# Tuning a nanobody against the lipoprotein YcfL

Target, the outer membrane lipoprotein YcfL from Vibrionaceae (possibly one domain): MKYLSILLFAFALTACSTTTSGISIESSNQNVVIGNSSLANRLSIERATVGHNNGLMKAGVPVTSKINSDLELQYRFYWYDGQGLEISGSDSPWRQFILHGKDTMTLQAMARSLEAKQYRIYIREANY

Starting nanobody (numbered sequentially, like the target): EVQLVESGGGLVQAGGSLRLSCVASGITFGDGQMAWYRQPPGNERDWVATIRGDRTSYADSVKGRFTVSRDNAKNTLYLQMNSLEPEDTATYYCWDQKYDIWGQGTLVTVSS

Here is the predicted structure of the unmutated complex.
């Protein structure tokens, strides 16, 4: 009885640990962190790419909807120097976008600093 | 070169209306995704409205008062703002998702 009660309590805590946070992908190693498995099951996210324009890093992340209905999503880029330290993104709001069912969009951004050598993108559901 | 230029901002009394325009050069809008954002004085830039094809979406604070539209023949994005409130005072920015570019902004001041 004592172990059954502990097991039920732990099981309930595990069930409540699901978050509404999003998905992140790092440009340097393609590491993916899934904080929202429901969203991750509805999207196919391709390799994070790196380009340059006038010396500034250009980010590109193709995202495909796996479902038939529209998704309202947000994304935000975070930029890091060669040491892995975050570069301030004071004018980097969450970008809100509509992803049509079964459609692909490339989420793009340009770094504002020549110090940017890596990026991470966060993608989440819009939640006003 | 790709540019977005906003216009139509100004001083208006509460309850009034304004129509903002955003003209693009160097790109053709097509069915691509564009949006309006605003930056109140001393605050961060906040999302206002999005259009992709015929689909539109709005922030709760402007829903029912603002309407985003697009005229692809004129390469122009519009924001019709009705029932303006002092809290709508901000610099309004046009954004193109495909190129991740912003206009220079147009200032809207709503006086009480």
């Amino acid at each position: 009885m004592k172990y059954l009660s502990i097991l039920l309590f732990a099981f309930a805590l595990t069930a409540c640990s699901t978050t509404t946070s999003g998905i992140s992908i790092e440009s340097s190693n393609q590491n993916v962190v899934i904080g929202n498995s429901s969203l991750a099951n509805r999207l196919s996210i391709e390799r994070a790419t790196v380009g340059h324009n006038n010396g500034l890093m250009k980010a590109g992340v193709p995202v495909t909807s796996k479902i038939n209905s529209d998704l309202e999503l947000q994304y935000r880029f975070y930029w890091y120097d060669g040491q892995g330290l975050e570069i301030s993104g004071s004018d980097s709001p969450w970008r809100q976008f509509i992803l049509h069912g079964k459609d692909t969009m490339t989420l793009q951004a340009m770094a504002r600093s020549l110090e940017a050598k890596q990026y991470r993108i966060y993608i989440r559901e819009a939640n006003y | 070169e790709v540019q977005l230029v906003e216009s139509g901002g100004g001083l208006v009394q509460a309850g009034g209306s304004l129509r903002l325009s955003c003209v693009a050069s160097g790109i053709t809008f097509g069915d691509g995704q564009m949006a309006w954002y605003r930056q109140p004085p001393g605050n961060e830039r906040d999302w206002v409205a999005t259009i992709r094809g015929d689909r539109t979406s709005y922030a709760d604070s402007v829903k029912g008062r603002f309407t985003v539209s697009r005229d692809n023949a004129k390469n122009t994005l519009y924001l019709q703002m009705n029932s303006l409130e002092p809290e709508d005072t901000a610099t309004y920015y046009c954004w193109d998702q495909k190129y991740d570019i912003w206009g220079q902004g147009t200032l809207v001041t709503v006086s009480s």

All structures and effects here come from computation, not experiment.

## 1. Position 95

By your best estimate, does Trp95→Asp in CDR3 strengthen, weaken or preserve binding relative to the template, the best design so far?

Result: It weakens predicted binding greatly. The tryptophan lies against target Tyr75 and Arg95, and the mutant has no reliable placement. Aspartate could in principle pair with the arginine, but the broad aromatic surface probably matters more.

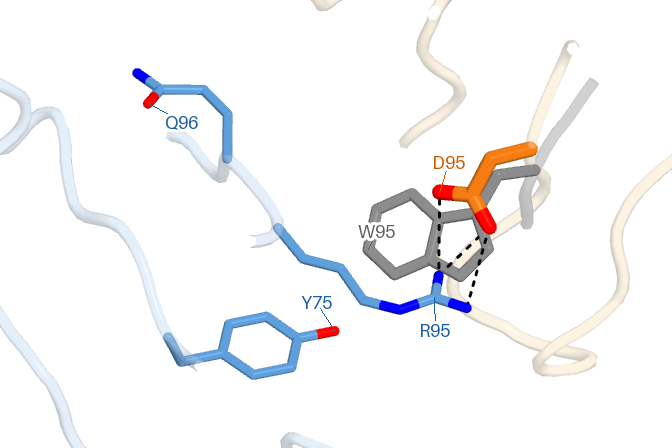
Trp95→Asp near target Tyr75 and Arg95, with the old side chain gray, the new one orange and target residues blue. Here and below, any dashes link polar atoms that lie close in one sampled model; only those that persist from model to model count as bonds in the text.

## 2. Positions 33, 52 and 58

A quick check on Gln33→Lys, Arg52→Leu and Tyr58→Ile together: gain, loss or wash?

Result: A large predicted loss, with no dependable docking. In the template, Gln33 (CDR1) and Arg52 (CDR2) both hydrogen-bond to the target's Ile98 backbone, while Tyr58 (CDR2) makes no lasting contact. Losing those bonds may hurt, but no single change can be blamed.

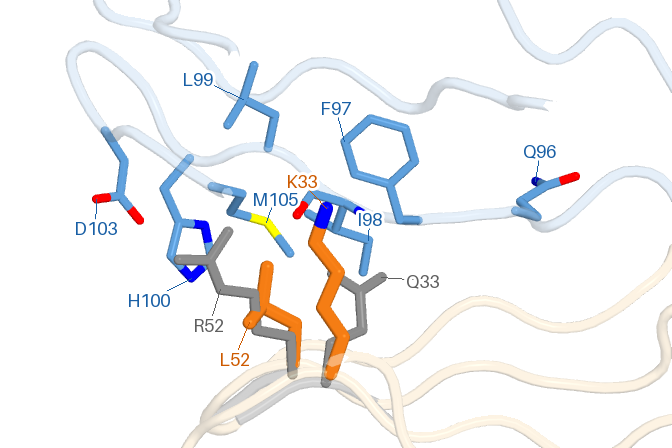
Gln33→Lys and Arg52→Leu, overlaid on the template's pose near target Ile98 and Asp103.

## 3. Position 57

Does binding survive Ser57→Asn intact?

Result: No, it is predicted to weaken. Asparagine keeps serine's hydrogen bond to target Glu72 and adds contact with Ile98, but the binder's Arg55 loses its salt bridge to Glu72. The larger polar group may disturb that neighbouring pair.

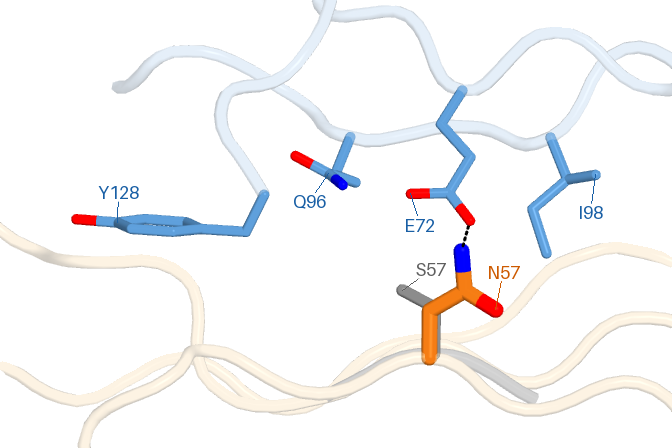
Ser57→Asn near target Glu72 and Ile98.

## 4. Position 33

What does Gln33→Thr do to affinity?

Result: It reduces predicted affinity and leaves the binding position uncertain. Glutamine touches target Phe97, Ile98 and Met105 and hydrogen-bonds to the Ile98 backbone. Threonine is also polar, but its short, branched side chain may be unable to make that bond.

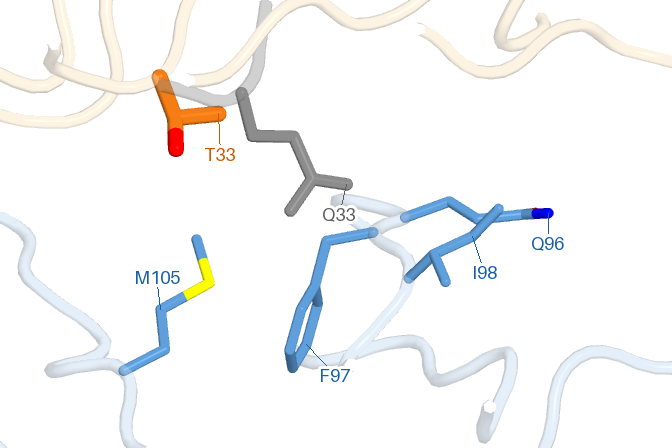
Gln33→Thr near target Phe97, Ile98 and Met105.

## 5. Position 98

What affinity change is expected for Lys98→Ser?

Result: None to speak of is predicted, so the template stays. Either residue at this CDR3 position only grazes target Gln108, suggesting that lysine's length and charge contribute little.

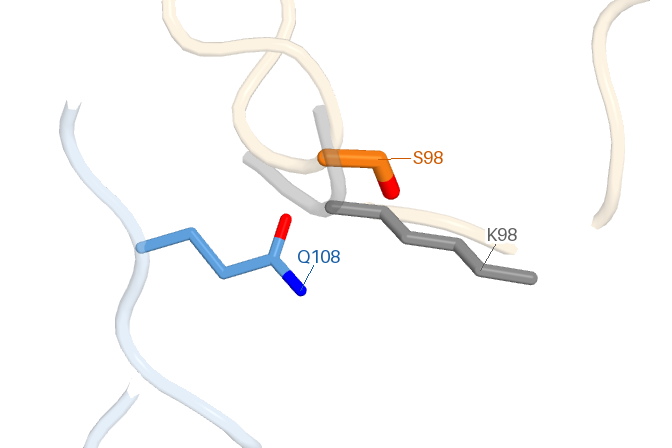
Lys98→Ser near target Gln108.

## 6. Position 100

Would you estimate that Asp100→Met strengthens, weakens or preserves binding?

Result: It weakens binding greatly, by this estimate, and no convincing complex emerges. This CDR3 aspartate forms a salt bridge with target Arg95 and rests against Gln108 and Ala109. Methionine cannot supply the charge, on which this particular template may depend.

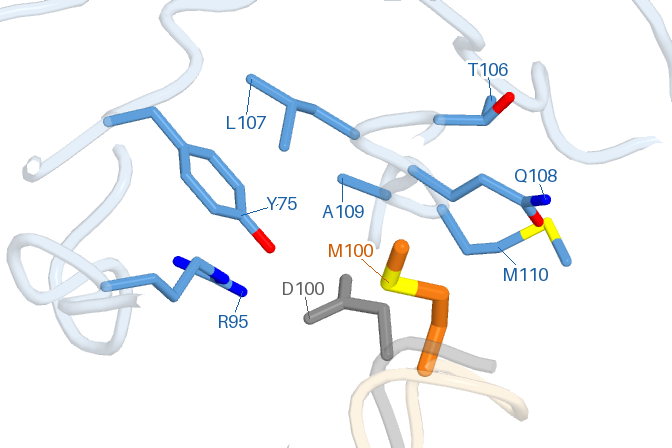
Asp100→Met, overlaid on the template's pose near target Arg95, Gln108 and Ala109.

## 7. Position 50

Is Thr50→Val a gain, a loss or a wash?

Result: A large predicted gain, and this mutant becomes the template. Threonine in CDR2 touches target Ile98, whereas valine touches both Ile98 and Gln96. The binder's Gln33 also trades its packing against Ile98 for a hydrogen bond to the target's Gln96 backbone. Valine keeps threonine's shape but replaces a hydroxyl with a methyl, which probably suits the greasy isoleucine.

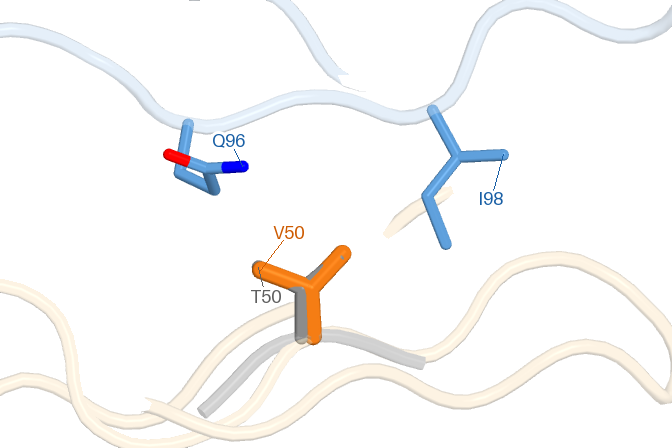
Thr50→Val near target Gln96 and Ile98.

## 8. Position 52

Does binding come through Arg52→Ser intact?

Result: Yes, and it is predicted to improve, so Ser52 joins the template. Arginine's salt bridge to target Asp103, contact with Met105 and hydrogen bond to the Ile98 backbone all disappear. Serine instead nestles against Ile98 and hydrogen-bonds to target His100. A close fit seems to be worth more here than a long, flexible charge.

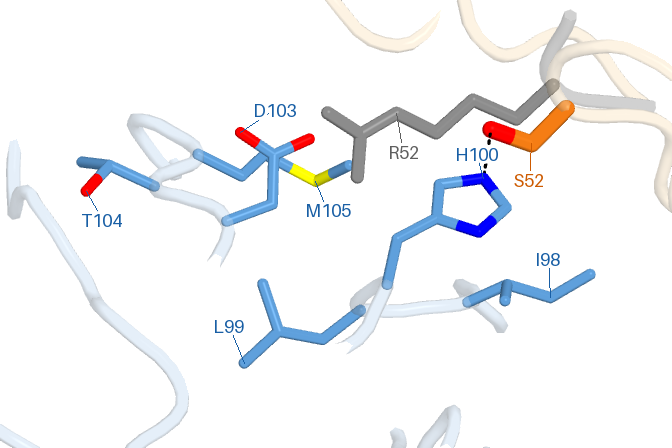
Arg52→Ser near target Ile98, His100 and Asp103.

## 9. Position 57

How does Ser57→His affect affinity?

Result: It lowers predicted affinity. Histidine keeps the hydrogen bond to target Glu72 and presses against Glu72 and Ile98. The binder's Arg55 gains a hydrogen bond to target His100 but loses its Glu72 salt bridge. Asparagine cost the same bridge, which points to it as a likely cause.

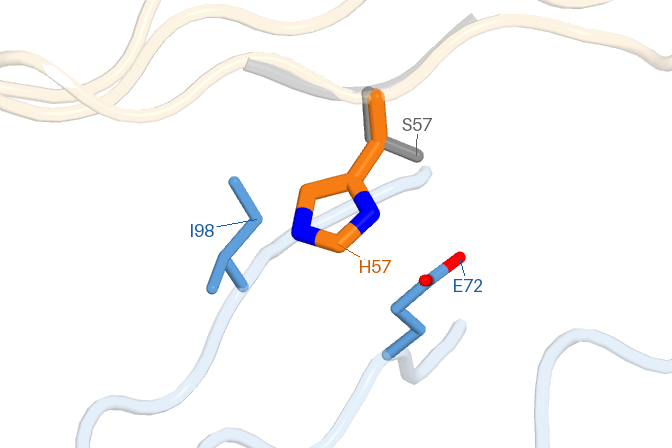
Ser57→His near target Glu72 and Ile98.

## 10. Positions 52, 55 and 100

What is the expected effect of combining Ser52→Asp, Arg55→Asn and Asp100→Val?

Result: A large decrease in predicted affinity, with no trustworthy placement. The changes remove the charges that pair binder Arg55 with target Asp70 and Glu72, and binder Asp100 with target Arg95. They also replace the serine bonded to target His100. Their individual costs cannot be separated.

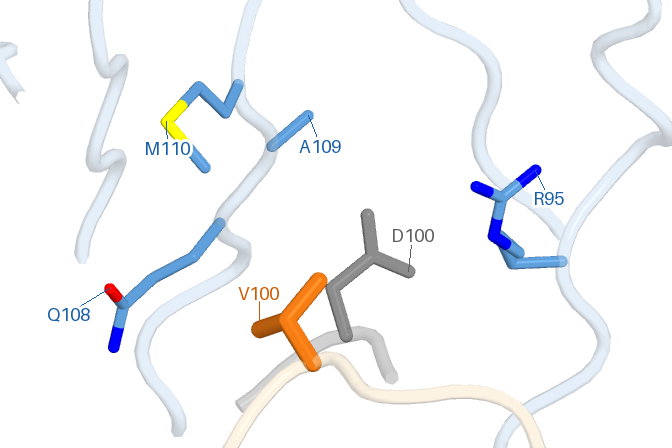
Asp100→Val, overlaid on the template's pose near target Arg95 and Gln108.

## 11. Positions 33, 57 and 100

Do Gln33→Asn, Ser57→Ile and Asp100→Thr together strengthen, weaken or preserve binding?

Result: They strengthen it, by this estimate, and all three enter the template. Asn33 gives up target Met105 but keeps Phe97, Ile98 and the backbone hydrogen bond. Ile57 exchanges a hydrogen bond to target Glu72 for packing against Glu72, Gln96 and Ile98. Thr100 touches target Gln108 in place of the Arg95 salt bridge, so that bridge is dispensable in this setting. The credit belongs to the combination.

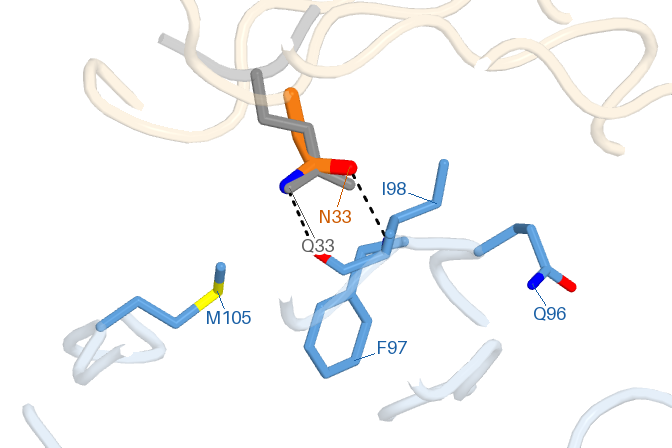
Gln33→Asn near target Phe97, Ile98 and Met105.

## 12. Position 52

Another quick check, on Ser52→Met: gain, loss or wash?

Result: A large predicted loss, and the mutant finds no reliable position. Serine now fits against target Ile98 and His100, hydrogen-bonding to His100 through both side chain and backbone. Methionine lacks the hydroxyl and may crowd this close approach.

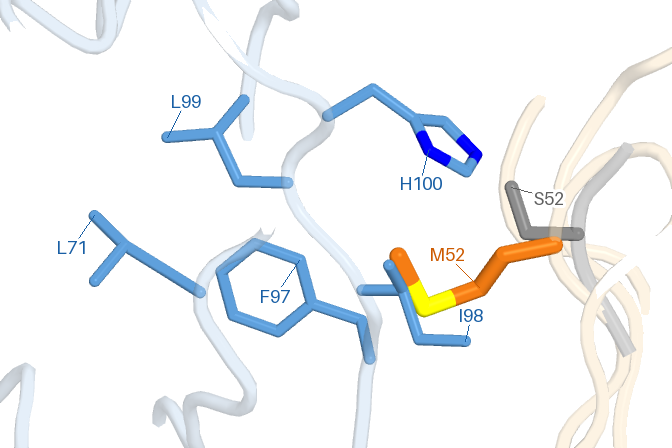
Ser52→Met, overlaid on the template's pose near target Ile98 and His100.

## 13. Positions 33, 52 and 57

Does binding survive Asn33→Met, Ser52→Leu and Ile57→His intact?

Result: No, it is predicted to weaken sharply, with no credible docking. All three original residues touch target Ile98, and the replacements at 33 and 52 cannot form side-chain hydrogen bonds as their predecessors do. That loss and the added bulk are plausible causes, though neither is isolated.

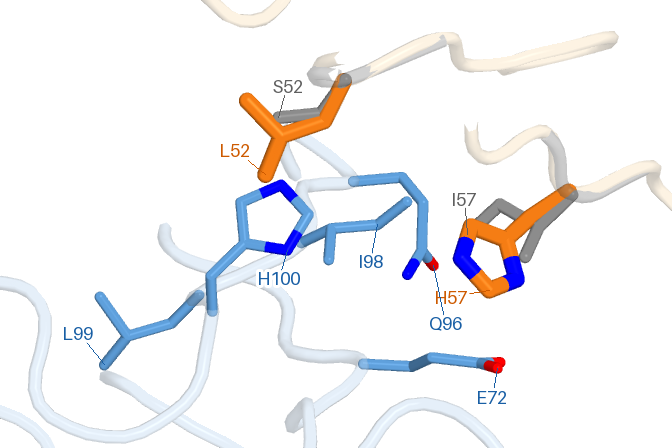
Ile57→His and Ser52→Leu, overlaid on the template's pose near target Glu72, Ile98 and His100.

## 14. Position 57

What does the reversal Ile57→Ser do to affinity?

Result: It leaves predicted affinity about the same, and the template keeps Ile57. Serine's hydrogen bond to target Glu72 apparently offsets isoleucine's packing against Glu72, Gln96 and Ile98. The gain in mutant 11 therefore probably owes more to Asn33, Thr100 or both.

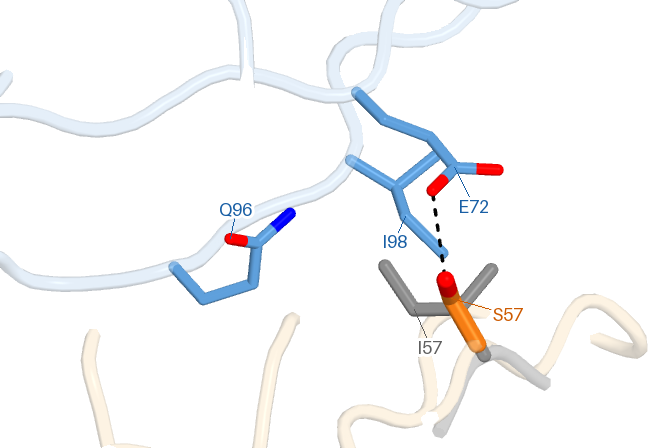
Ile57→Ser near target Glu72, Gln96 and Ile98.

## 15. Position 33

What affinity change is expected for Asn33→Phe?

Result: A large predicted decrease. The ring reaches target Tyr75, Gln96, Phe97 and Met105, but the hydrogen bond to the Ile98 backbone is gone. The binder's Val50 and Ser52 also lose touch with Ile98, and Ser52 loses a hydrogen bond to target His100. The ring seems to gain its contacts at its neighbours' expense.

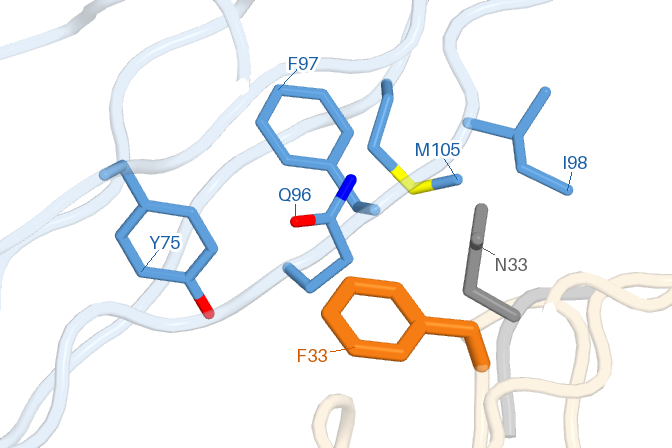
Asn33→Phe near target Tyr75, Phe97 and Ile98.

## 16. Position 33

By your estimate, does Asn33→Pro strengthen, weaken or preserve binding?

Result: It weakens predicted binding greatly. Proline cannot donate a hydrogen bond, and it touches only target Met105, abandoning Phe97 and Ile98. Again binder Val50 loses target Ile98 and Ser52 loses a bond to His100, suggesting that the amide at 33 helps seat CDR2.

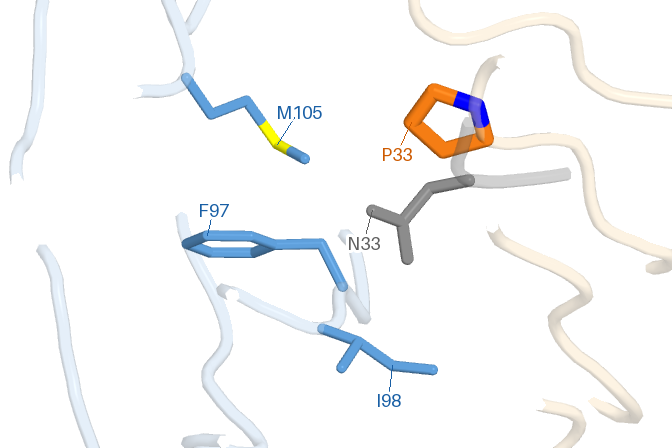
Asn33→Pro near target Phe97, Ile98 and Met105.

## 17. Positions 50, 52 and 100

Taken together, are Val50→Thr, Ser52→His and Thr100→Pro a gain, a loss or a wash?

Result: A large predicted loss. Thr50 swaps packing against target Gln96 for a hydrogen bond to its backbone. His52 bonds to the target's Ile98 backbone instead of His100, while Pro100 still touches target Gln108. Undoing the valine and serine that each helped earlier is a likely explanation, but proline may contribute too.

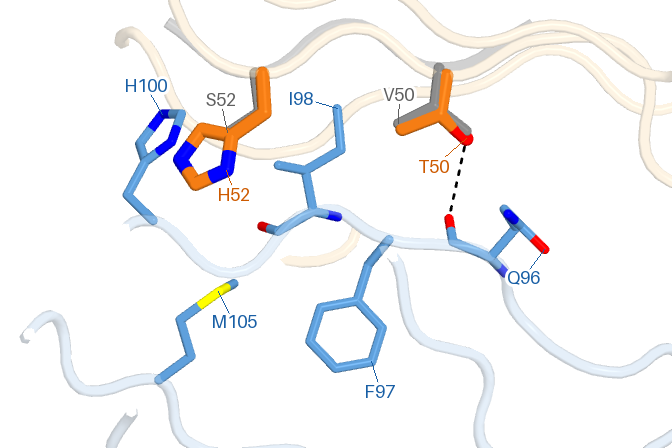
Ser52→His and Val50→Thr near target Gln96, Ile98 and His100.

## 18. Position 100

Does binding remain intact with Thr100→Met?

Result: Yes, it is predicted to stay about the same, and the template keeps Thr100. Methionine retains the contact with target Gln108 and adds Ala109. It was very costly in mutant 6, where it replaced a salt bridge in a different template, so its effect appears to depend on the rest of the interface.

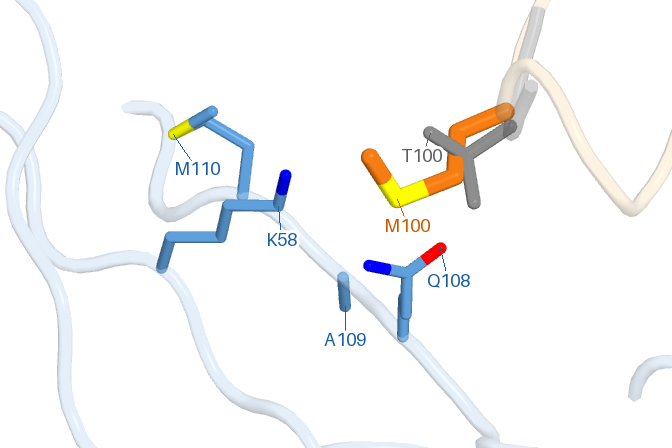
Thr100→Met near target Gln108 and Ala109.

## 19. Position 52

What does Ser52→Tyr do to affinity?

Result: It reduces predicted affinity. Tyrosine touches target Ile98, His100 and Met105 and hydrogen-bonds to Asp103, but serine's bonds to His100 vanish, as does binder Arg55's contact with that histidine. As with arginine, reaching Asp103 seems a poor trade for a close fit at His100.

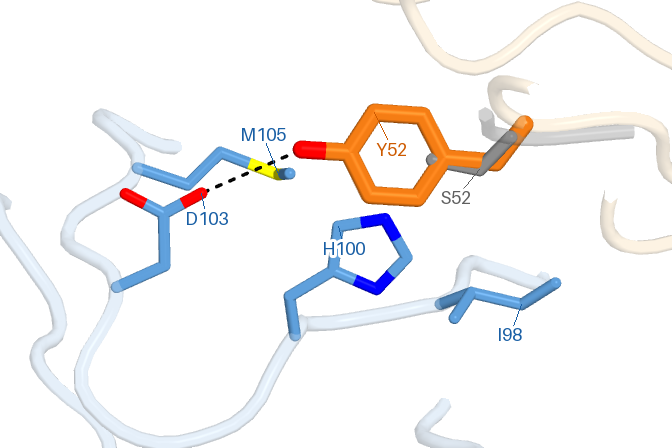
Ser52→Tyr near target Ile98, His100 and Asp103.

## What the target wants from a binder

The best design is mutant 11, which carries Gln33→Asn, Thr50→Val, Arg52→Ser, Ser57→Ile and Asp100→Thr. Its interface is modelled with confidence, and it is predicted to bind far better than the starting nanobody.

Final sequence: EVQLVESGGGLVQAGGSLRLSCVASGITFGDGNMAWYRQPPGNERDWVAVISGDRTIYADSVKGRFTVSRDNAKNTLYLQMNSLEPEDTATYYCWDQKYTIWGQGTLVTVSS

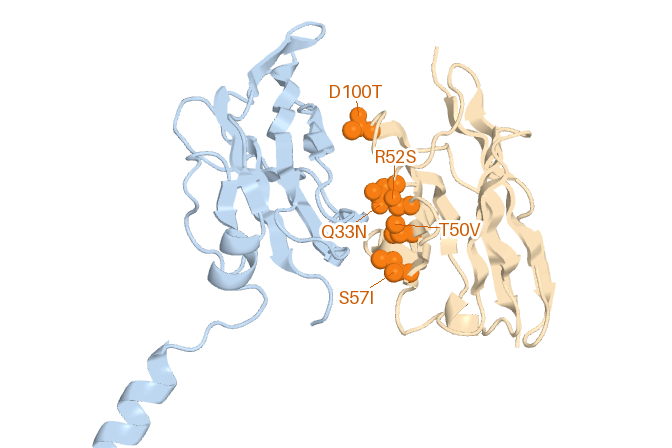
The final complex, with the target pale blue, the binder pale orange and side chains that differ from the start as orange spheres.

The predictions favor a close fit along the target's Arg95–Ile98 strand and the nearby loop residue His100. Three binder positions around target Ile98 stand out: an amide at 33 to bond with the backbone, nonpolar valine at 50, and small, polar serine at 52 to bond with His100.

They also favor keeping the binder's aromatic Trp95 against target Arg95, and its positive Arg55 beside target Asp70 and Glu72, although Arg55 is never changed alone. Framework residues Tyr37, Arg45, Trp47 and Trp102, all untested, cover target Pro93, Arg95 and Gln96.

There is more freedom elsewhere in the binder. Position 57 accepts serine or isoleucine, 98 accepts lysine or serine in the starting design, and 100 accepts threonine or methionine in the final one.

The predictions argue against threonine, phenylalanine or proline at 33, bulky residues at 52, asparagine or histidine at 57, and aspartate at 95. Extra contacts are not worth pursuing when they cost the hydrogen bonds and salt bridges that appear to hold the binder in place.